# Minibinder substitutions against Peptidase M15

The target is Peptidase M15 from Pseudomonadota.

Target sequence: MSEHFQPKEFASKDGKPSPYPLVVQQGLYDLLEMLRAKFGKAIYINSGYRSPEHNAAVGGVKNSYHVQGMAADIRPRHGKDFEKELGRLKIIANKECPGGVGFYKNFVHVDFGPYRRWNG

Starting binder sequence: SKKEVARLARKAFFSSNKMGRMAKLGLHKTKEFKRVLKRTKRLIKKLKKLAGGRYKSFIKFMERKYNKYKKLSKQ

Backbone model:
Amino acid sequence: MSEHFQPKEFASKDGKPSPYPLVVQQGLYDLLEMLRAKFGKAIYINSGYRSPEHNAAVGGVKNSYHVQGMAADIRPRHGKDFEKELGRLKIIANKECPGGVGFYKNFVHVDFGPYRRWNG
Amino acid sequence: SKKEVARLARKAFFSSNKMGRMAKLGLHKTKEFKRVLKRTKRLIKKLKKLAGGRYKSFIKFMERKYNKYKKLSKQ
Repeated sequence: MSEHFQPKEFASKDGKPSPYPLVVQQGLYDLLEMLRAKFGKAIYINSGYRSPEHNAAVGGVKNSYHVQGMAADIRPRHGKDFEKELGRLKIIANKECPGGVGFYKNFVHVDFGPYRRWNG
Repeated sequence: SKKEVARLARKAFFSSNKMGRMAKLGLHKTKEFKRVLKRTKRLIKKLKKLAGGRYKSFIKFMERKYNKYKKLSKQ
């Protein structure tokens, strides 16, 4: 856990209890805290840990960093400024994340695996 | 290259995460922790030298975290 992020925010969306905090690696909390410090506003987690079953159901790759507790799909607060703030968050992630960054319509994926950039 | 600098940044990140894990386990007074502190400082220093202005916020975050755990190791 960390100052701004609690283990339950990363729980699998399929309703299965995360076995975790042990599955969500401390590095993910650190990555998100670094991004939040630069972003200056709350960061919301659309998807954190995914069980292998849930990951398959949403079309995730078998070795997804979400299954390893190393990735999160993040967004700013919903609202009228959402598009502007998502763009700002994507720029920060692109510049500062040493791992993977995926750019999606309504969120940005970040992980601390190998350096990668892609459009979703 | 971008990938080599990113690889160095990831090494610093992993070393820093190890500091956090060890501190949570109460190991922040050990020689092993001091070795991880030294490795983390060295990696951050090398990253600053090679990043060419990239990773500025990442480096500041890593330096703040290093200083926190260095202080904790002395208390």

All structures here are computed, and every statement about binding is a prediction drawn from a modelled interface, not a measurement.

## Aromatic side chains of binder helices 1 and 3

The first design changes the binder's F to Y at position 13 and F to I at position 61, and is predicted to weaken binding greatly. In the starting binder, F13 of helix 1 lies against target G27, D30, L31 and F112, while F61 of helix 3 covers target E33 and M34. The variant cannot be placed reliably on the target. An added hydroxyl or a lost ring could each disturb the fit, but the two effects cannot be separated.

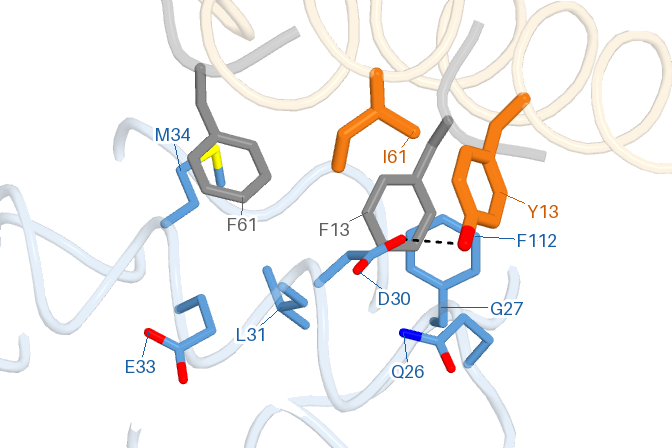
F to Y at position 13 and F to I at position 61 near target G27, D30, L31, E33, M34 and F112, with old side chains gray, new ones orange and target residues blue. The close-ups each come from a single predicted structure, whose polar contacts are dashed; the discussion ignores those that don't recur across predictions.

Combining F to D at position 14 with K to G at position 56 is expected to hurt. F14, in helix 1, rests on target F112, whereas D14 makes no lasting contact. In helix 3, K56 only grazes target E96, and G56 forms a backbone hydrogen bond to it. Binder R10 also loses touch with target P98 and P114. A carboxylate is a poor partner for an aromatic ring and glycine can loosen a helix, so either substitution may contribute. The starting binder remains the current lead.

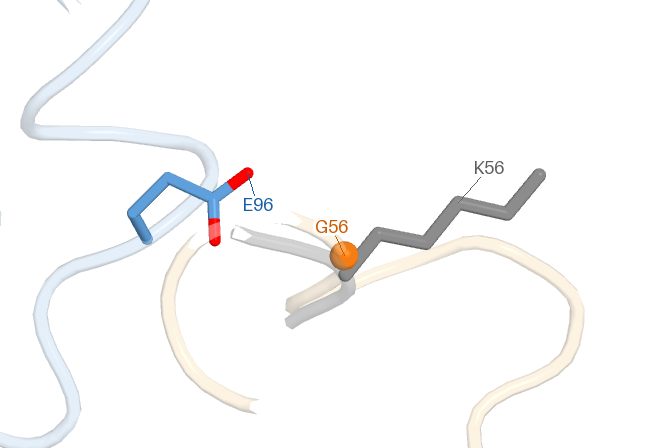
K to G at position 56, shown with target E96.

With F to V at position 58 alone, predicted binding is much weaker. F58, in helix 3, spans target M34 and P98, and its backbone hydrogen bonds to target E96. The valine variant yields no trustworthy arrangement of the complex. Valine is shorter and branches close to the backbone, so it probably cannot fill the nonpolar space between a target helix and the loop carrying P98.

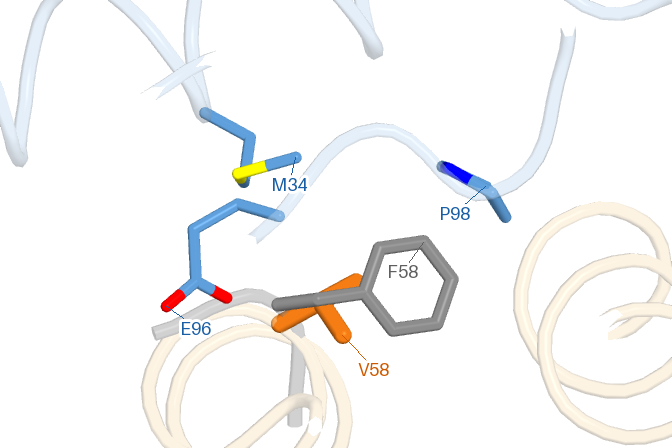
F to V at position 58, with target M34, E96 and P98.

## The start of helix 3 and the adjoining face of helix 1

Changing S to A at position 57 is predicted to strengthen binding. Both residues sit against target K38 and E96 and make a backbone hydrogen bond to E96, so the contacts do not explain the gain. Alanine favors helices and has no hydroxyl to bury, which may suit a close approach to the target. The A57 design becomes the current lead.

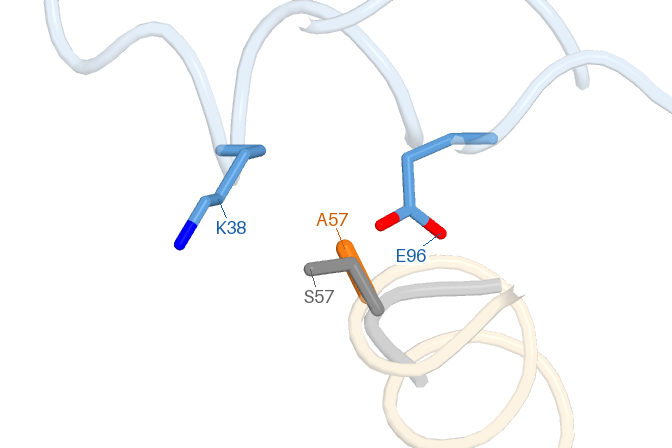
S to A at position 57, with target K38 and E96.

The next design pairs F to Y at position 13 with F to I at position 58, and is expected to hurt severely. Y13 keeps the neighbors of F13 and adds hydrogen bonds to the backbone of target G27 and L31. I58 likewise keeps the contacts with target M34, P98 and E96, although binder R10 loses P98. The added bonds evidently do not ensure a better result, perhaps because the changed side chains shift how the helices sit.

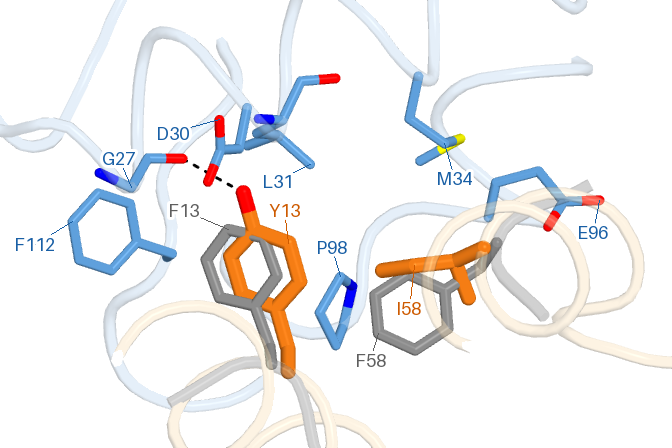
F to Y at position 13 and F to I at position 58, with target G27, D30, L31, M34, E96, P98 and F112.

R to Y at position 10, together with F to K at position 58, is also predicted to weaken binding sharply. In the current lead, R10 extends from helix 1 across target P98, G113 and P114 and hydrogen bonds to the backbone of F112 and G113. The variant has no dependable placement. Tyrosine lacks arginine's several hydrogen bond donors, and lysine brings a charge to the nonpolar site of F58, so both are plausible causes.

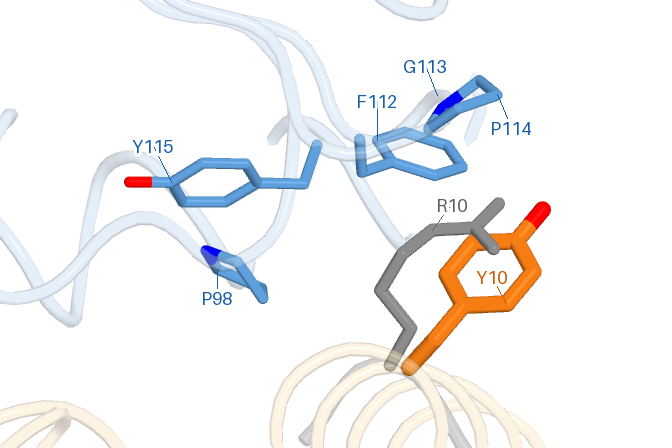
R to Y at position 10, with the variant laid onto the earlier design's pose beside target P98, F112, G113, P114 and Y115.

F to V at position 58, now made in the A57 background, is again expected to hurt, though less drastically. V58 keeps target M34 and the backbone bond to E96 but no longer reaches P98, and binder R10 loses P98 too. This single substitution suggests that the phenylalanine ring both covers the proline and helps seat helix 1 beside it.

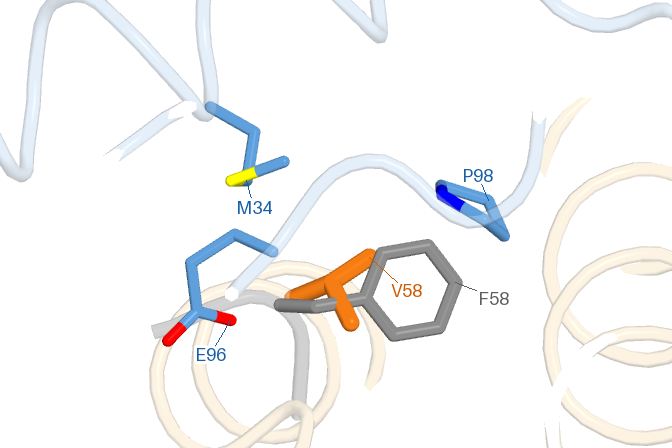
F to V at position 58 in the A57 background, with target M34, E96 and P98.

## The polar rim and the length of helix 3

Substituting N to S at position 17 leaves predicted binding essentially unchanged. N17, in helix 1, only brushes target G27 and D30, while S17 hydrogen bonds to D30. A bond at an exposed edge may do little more than replace one to water. The current lead keeps N17.

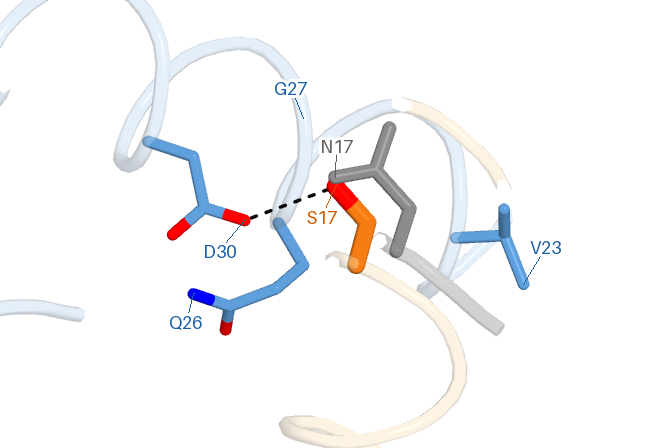
N to S at position 17, with target V23, Q26, G27 and D30.

R to M at position 64 is expected neither to help nor to hurt. At this helix 3 position, neither side chain holds a persistent contact with the target, which probably explains why removing the charge matters so little. The substitution is not carried forward.

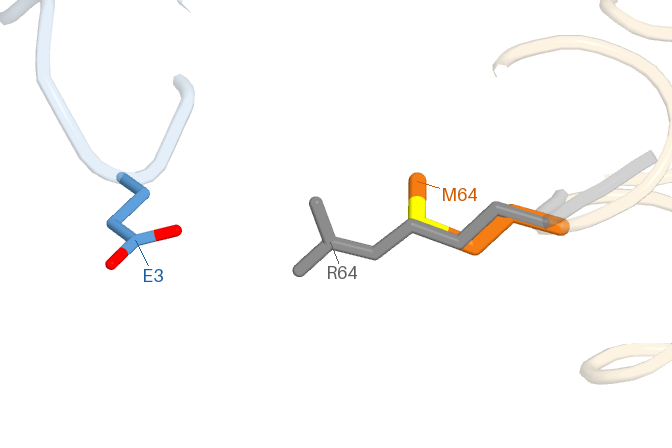
R to M at position 64, shown with target E3.

A large loss of binding is predicted for A to K at position 57. A57 fits against target K38 and E96, and with lysine in its place the complex cannot be modelled with confidence. Although lysine might pair with E96, it also brings a long, positive side chain next to K38. Since serine and alanine both fit here, crowding is a likely cause, possibly compounded by repulsion.

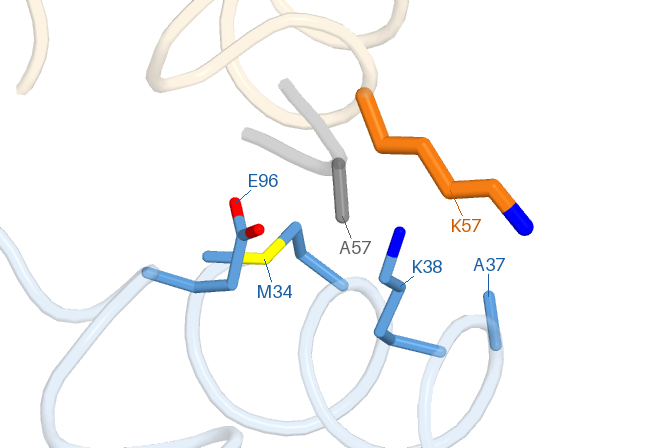
A to K at position 57, with target M34, A37, K38 and E96.

Making A to Y at position 57 along with F to H at position 58 is expected to hurt badly. Y57 touches target K38 but gives up the contact and backbone bond with E96. H58 still meets target M34 and P98 and hydrogen bonds to the E96 backbone. Elsewhere, binder K56 loses its own backbone bond to E96, and R10 loses P98. Bulk at position 57 may push the start of helix 3 away, though the more polar ring at 58 could share responsibility.

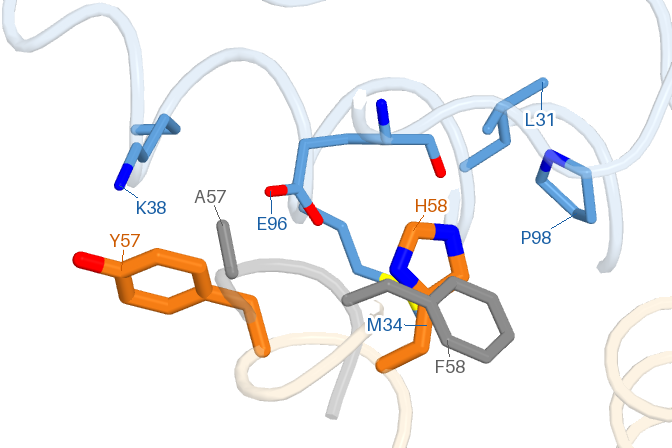
A to Y at position 57 and F to H at position 58, with target L31, M34, K38, E96 and P98.

For F to L at position 61, no clear change in binding is predicted. L61 keeps target M34 and exchanges E33 for D30. Binder A9, R54 and Y55 gain contacts with target P98, N94 and K95, respectively, while binder F13, K24 and A57 lose those with target D30, Q26 and K38. These shifts appear to balance, suggesting that covering M34 from here does not require a ring. The current lead retains F61.

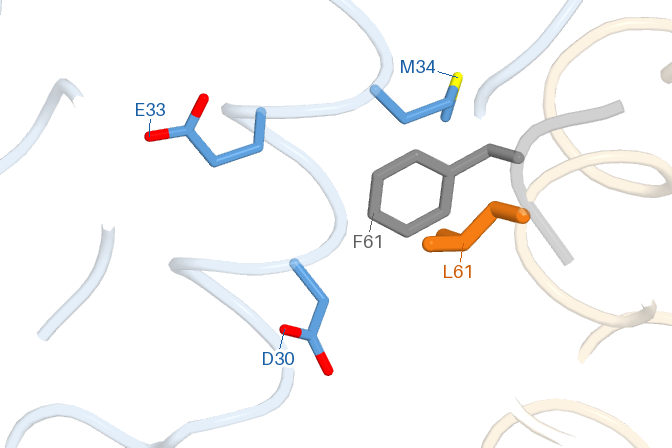
F to L at position 61, with target D30, E33 and M34.

## Helix 1 and the loop before helix 3

F to M at position 13, combined with M to S at position 19, is expected to help. M13 touches only target F112, giving up G27, D30 and L31, and position 19 of helix 1 stays clear of the target before and after. Binder K2 and K3 now reach target Y115, and A6 reaches P98. R10 loses its bonds to the F112 and G113 backbone, and binder K24 loses its bond to target Q26. Flexible methionine may let helix 1 settle toward the P98 and Y115 loops, but an indirect effect of S19 cannot be excluded. Both substitutions enter the current lead.

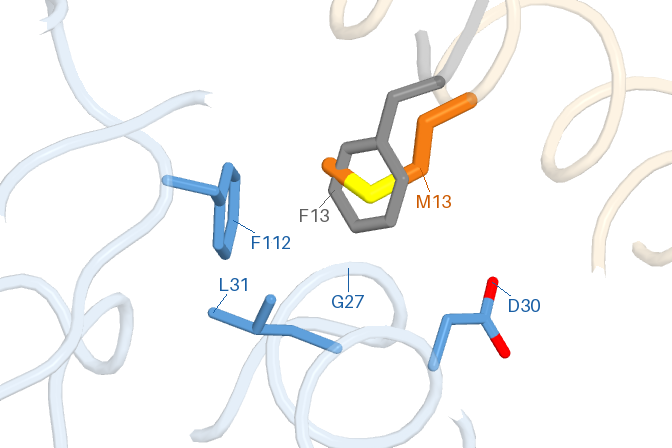
F to M at position 13, with target G27, D30, L31 and F112.

Reversing a charge with R to E at position 10 is predicted to weaken binding greatly. In the current lead, R10 hydrogen bonds to the backbone of target P98 and lies along P98, G113 and P114. The glutamate variant finds no convincing position on the target. Glutamate is shorter and cannot donate hydrogen bonds to backbone carbonyls, which suggests that this site depends on reach and donor groups.

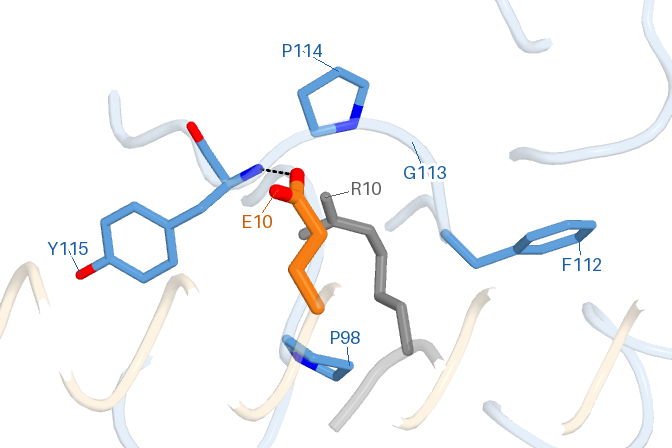
R to E at position 10, with target P98, F112, G113, P114 and Y115.

A design carrying Y to F at position 55 and K to R at position 56 is expected to bind about as well as the current lead. Y55, in the binder's loop, rests on target E96 and P98 and shares a backbone hydrogen bond with K95. F55 loses that bond but adds target C97 and Y115, and R56 preserves the backbone bond to E96. Binder R10 regains its bond to target G113, and N17 meets target Q26. The tyrosine hydroxyl seems dispensable in this pairing. Neither substitution is kept.

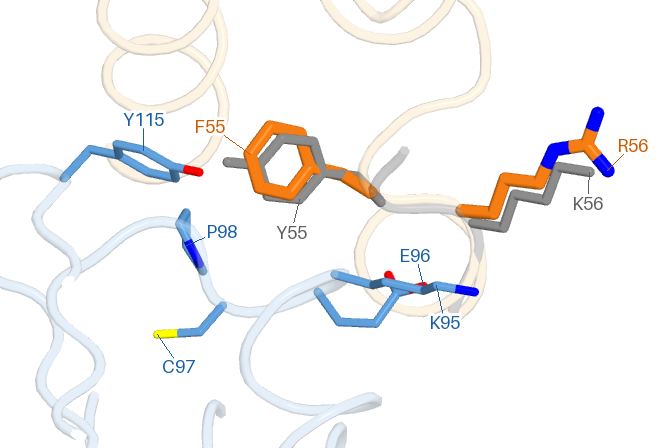
Y to F at position 55 and K to R at position 56, with target K95, E96, C97, P98 and Y115.

Weaker binding is predicted when R to Y at position 54 accompanies K to Q at position 65. R54, in the loop, hydrogen bonds to target Y115 and the N94 backbone, despite lying near the like charge of target R117. Y54 merely leans on target K95. In helix 3, Q65 gives up the salt bridge between K65 and target D30. Relief from repulsion apparently does not offset the lost polar contacts, though the cost cannot be assigned to one position.

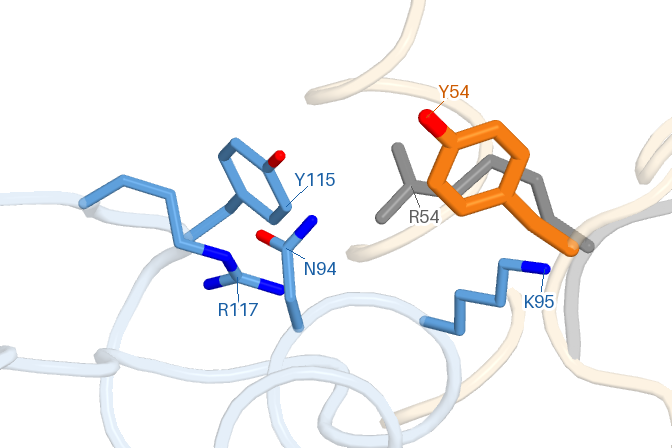
R to Y at position 54, with target N94, K95, Y115 and R117.

A to I at position 9 with F to A at position 58 is expected to hurt substantially. I9, in helix 1, touches target P98 just as A9 does. A58 keeps target M34 and the backbone bond to E96 but falls short of P98. Binder M13 gains target L31, while K3 loses target Y115. The result resembles that of valine at 58 and suggests that extra bulk at position 9 does not replace the ring, although I9 may carry its own cost.

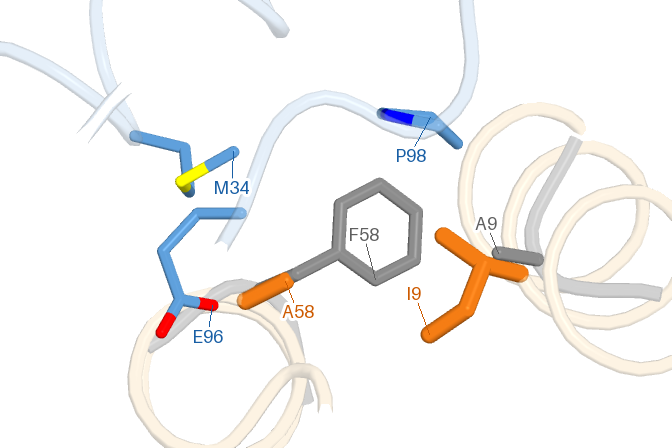
F to A at position 58 and A to I at position 9, with target M34, E96 and P98.

The pair R to K at position 10 and Y to Q at position 55 is predicted to weaken binding by a wide margin. K10 touches target P98 and bonds to the G113 backbone, but lacks arginine's bond to P98 and its contact with P114. Q55 keeps target E96 while losing P98 and the backbone bond to K95. Binder N17 gains target Q26, and K3 loses Y115. Preserving the charge at position 10 is not enough in this pair, possibly because both substitutions remove a flat group from around P98.

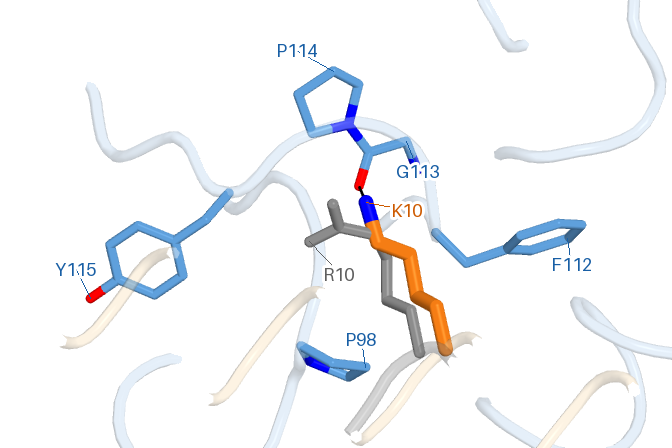
R to K at position 10, with target P98, F112, G113, P114 and Y115.

Introducing F to R at position 14 and N to S at position 17 is predicted to strengthen binding. R14 still lies against target F112, as F14 does, and adds a hydrogen bond to its backbone. Where N17 only skims the target, S17 contacts Q26 and hydrogen bonds to D30. Binder R10 bonds to target G113 again, M13 gains L31 and R21 gains Q26, while K3 loses Y115. Unlike aspartate, arginine offers both a long stem for contact and donors for the backbone. The earlier neutral result for S17 points toward R14, but the background differs and the two may cooperate. Both are carried forward.

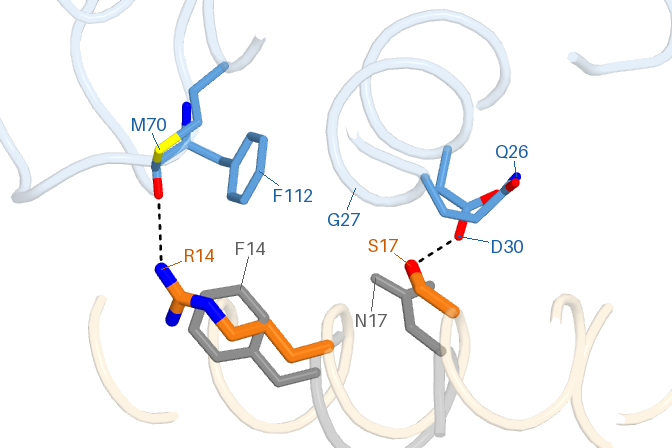
F to R at position 14 and N to S at position 17, with target Q26, G27, D30, M70 and F112.

## The interface as a whole

The best design overall carries F to M at position 13, F to R at position 14, N to S at position 17, M to S at position 19 and S to A at position 57. It is predicted to bind far more strongly than the starting binder, and its interface is modelled with confidence.

Final binder sequence: SKKEVARLARKAMRSSSKSGRMAKLGLHKTKEFKRVLKRTKRLIKKLKKLAGGRYKAFIKFMERKYNKYKKLSKQ

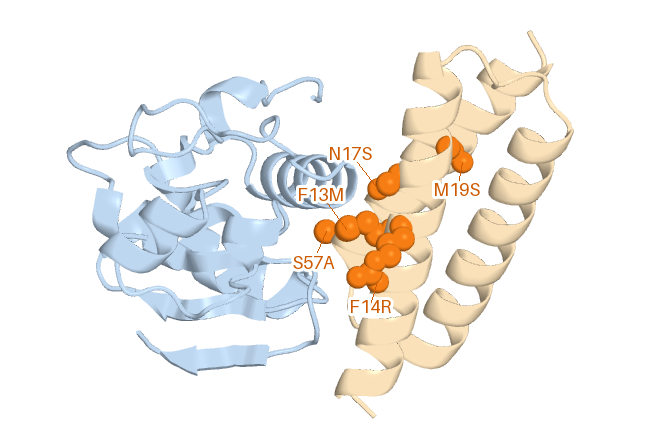
The whole final complex, with the target pale blue, the binder pale orange and the side chains that differ from the start shown as orange spheres.

The predictions favor a binder that surrounds target P98 and grips the neighboring backbone. Binder F58 supplies a large nonpolar ring between target M34 and P98, and arginine at position 10 lies along the target loops and bonds to P98 and G113. Every design replacing either residue is predicted to bind more weakly, with single substitutions confirming the effect for V58 and E10. Position 57 favors a small side chain, preferably alanine, where the start of helix 3 bonds to target E96.

Around this core, the predictions favor an aromatic residue at position 55 and a hydrophobic one, phenylalanine or leucine, at 61. Designs with paired substitutions support methionine at 13, arginine at 14 beside target F112, and keeping R54 and the salt bridge from K65 to target D30. Serine at 17 is compatible with the polar rim, and position 64 tolerates methionine.

The clearest things to avoid are a long or bulky residue at 57, a smaller one at 58 and a negative charge at 10. Tyrosine at 13, aspartate at 14 and glutamine at 55 are also suspect, although each appears only alongside another substitution.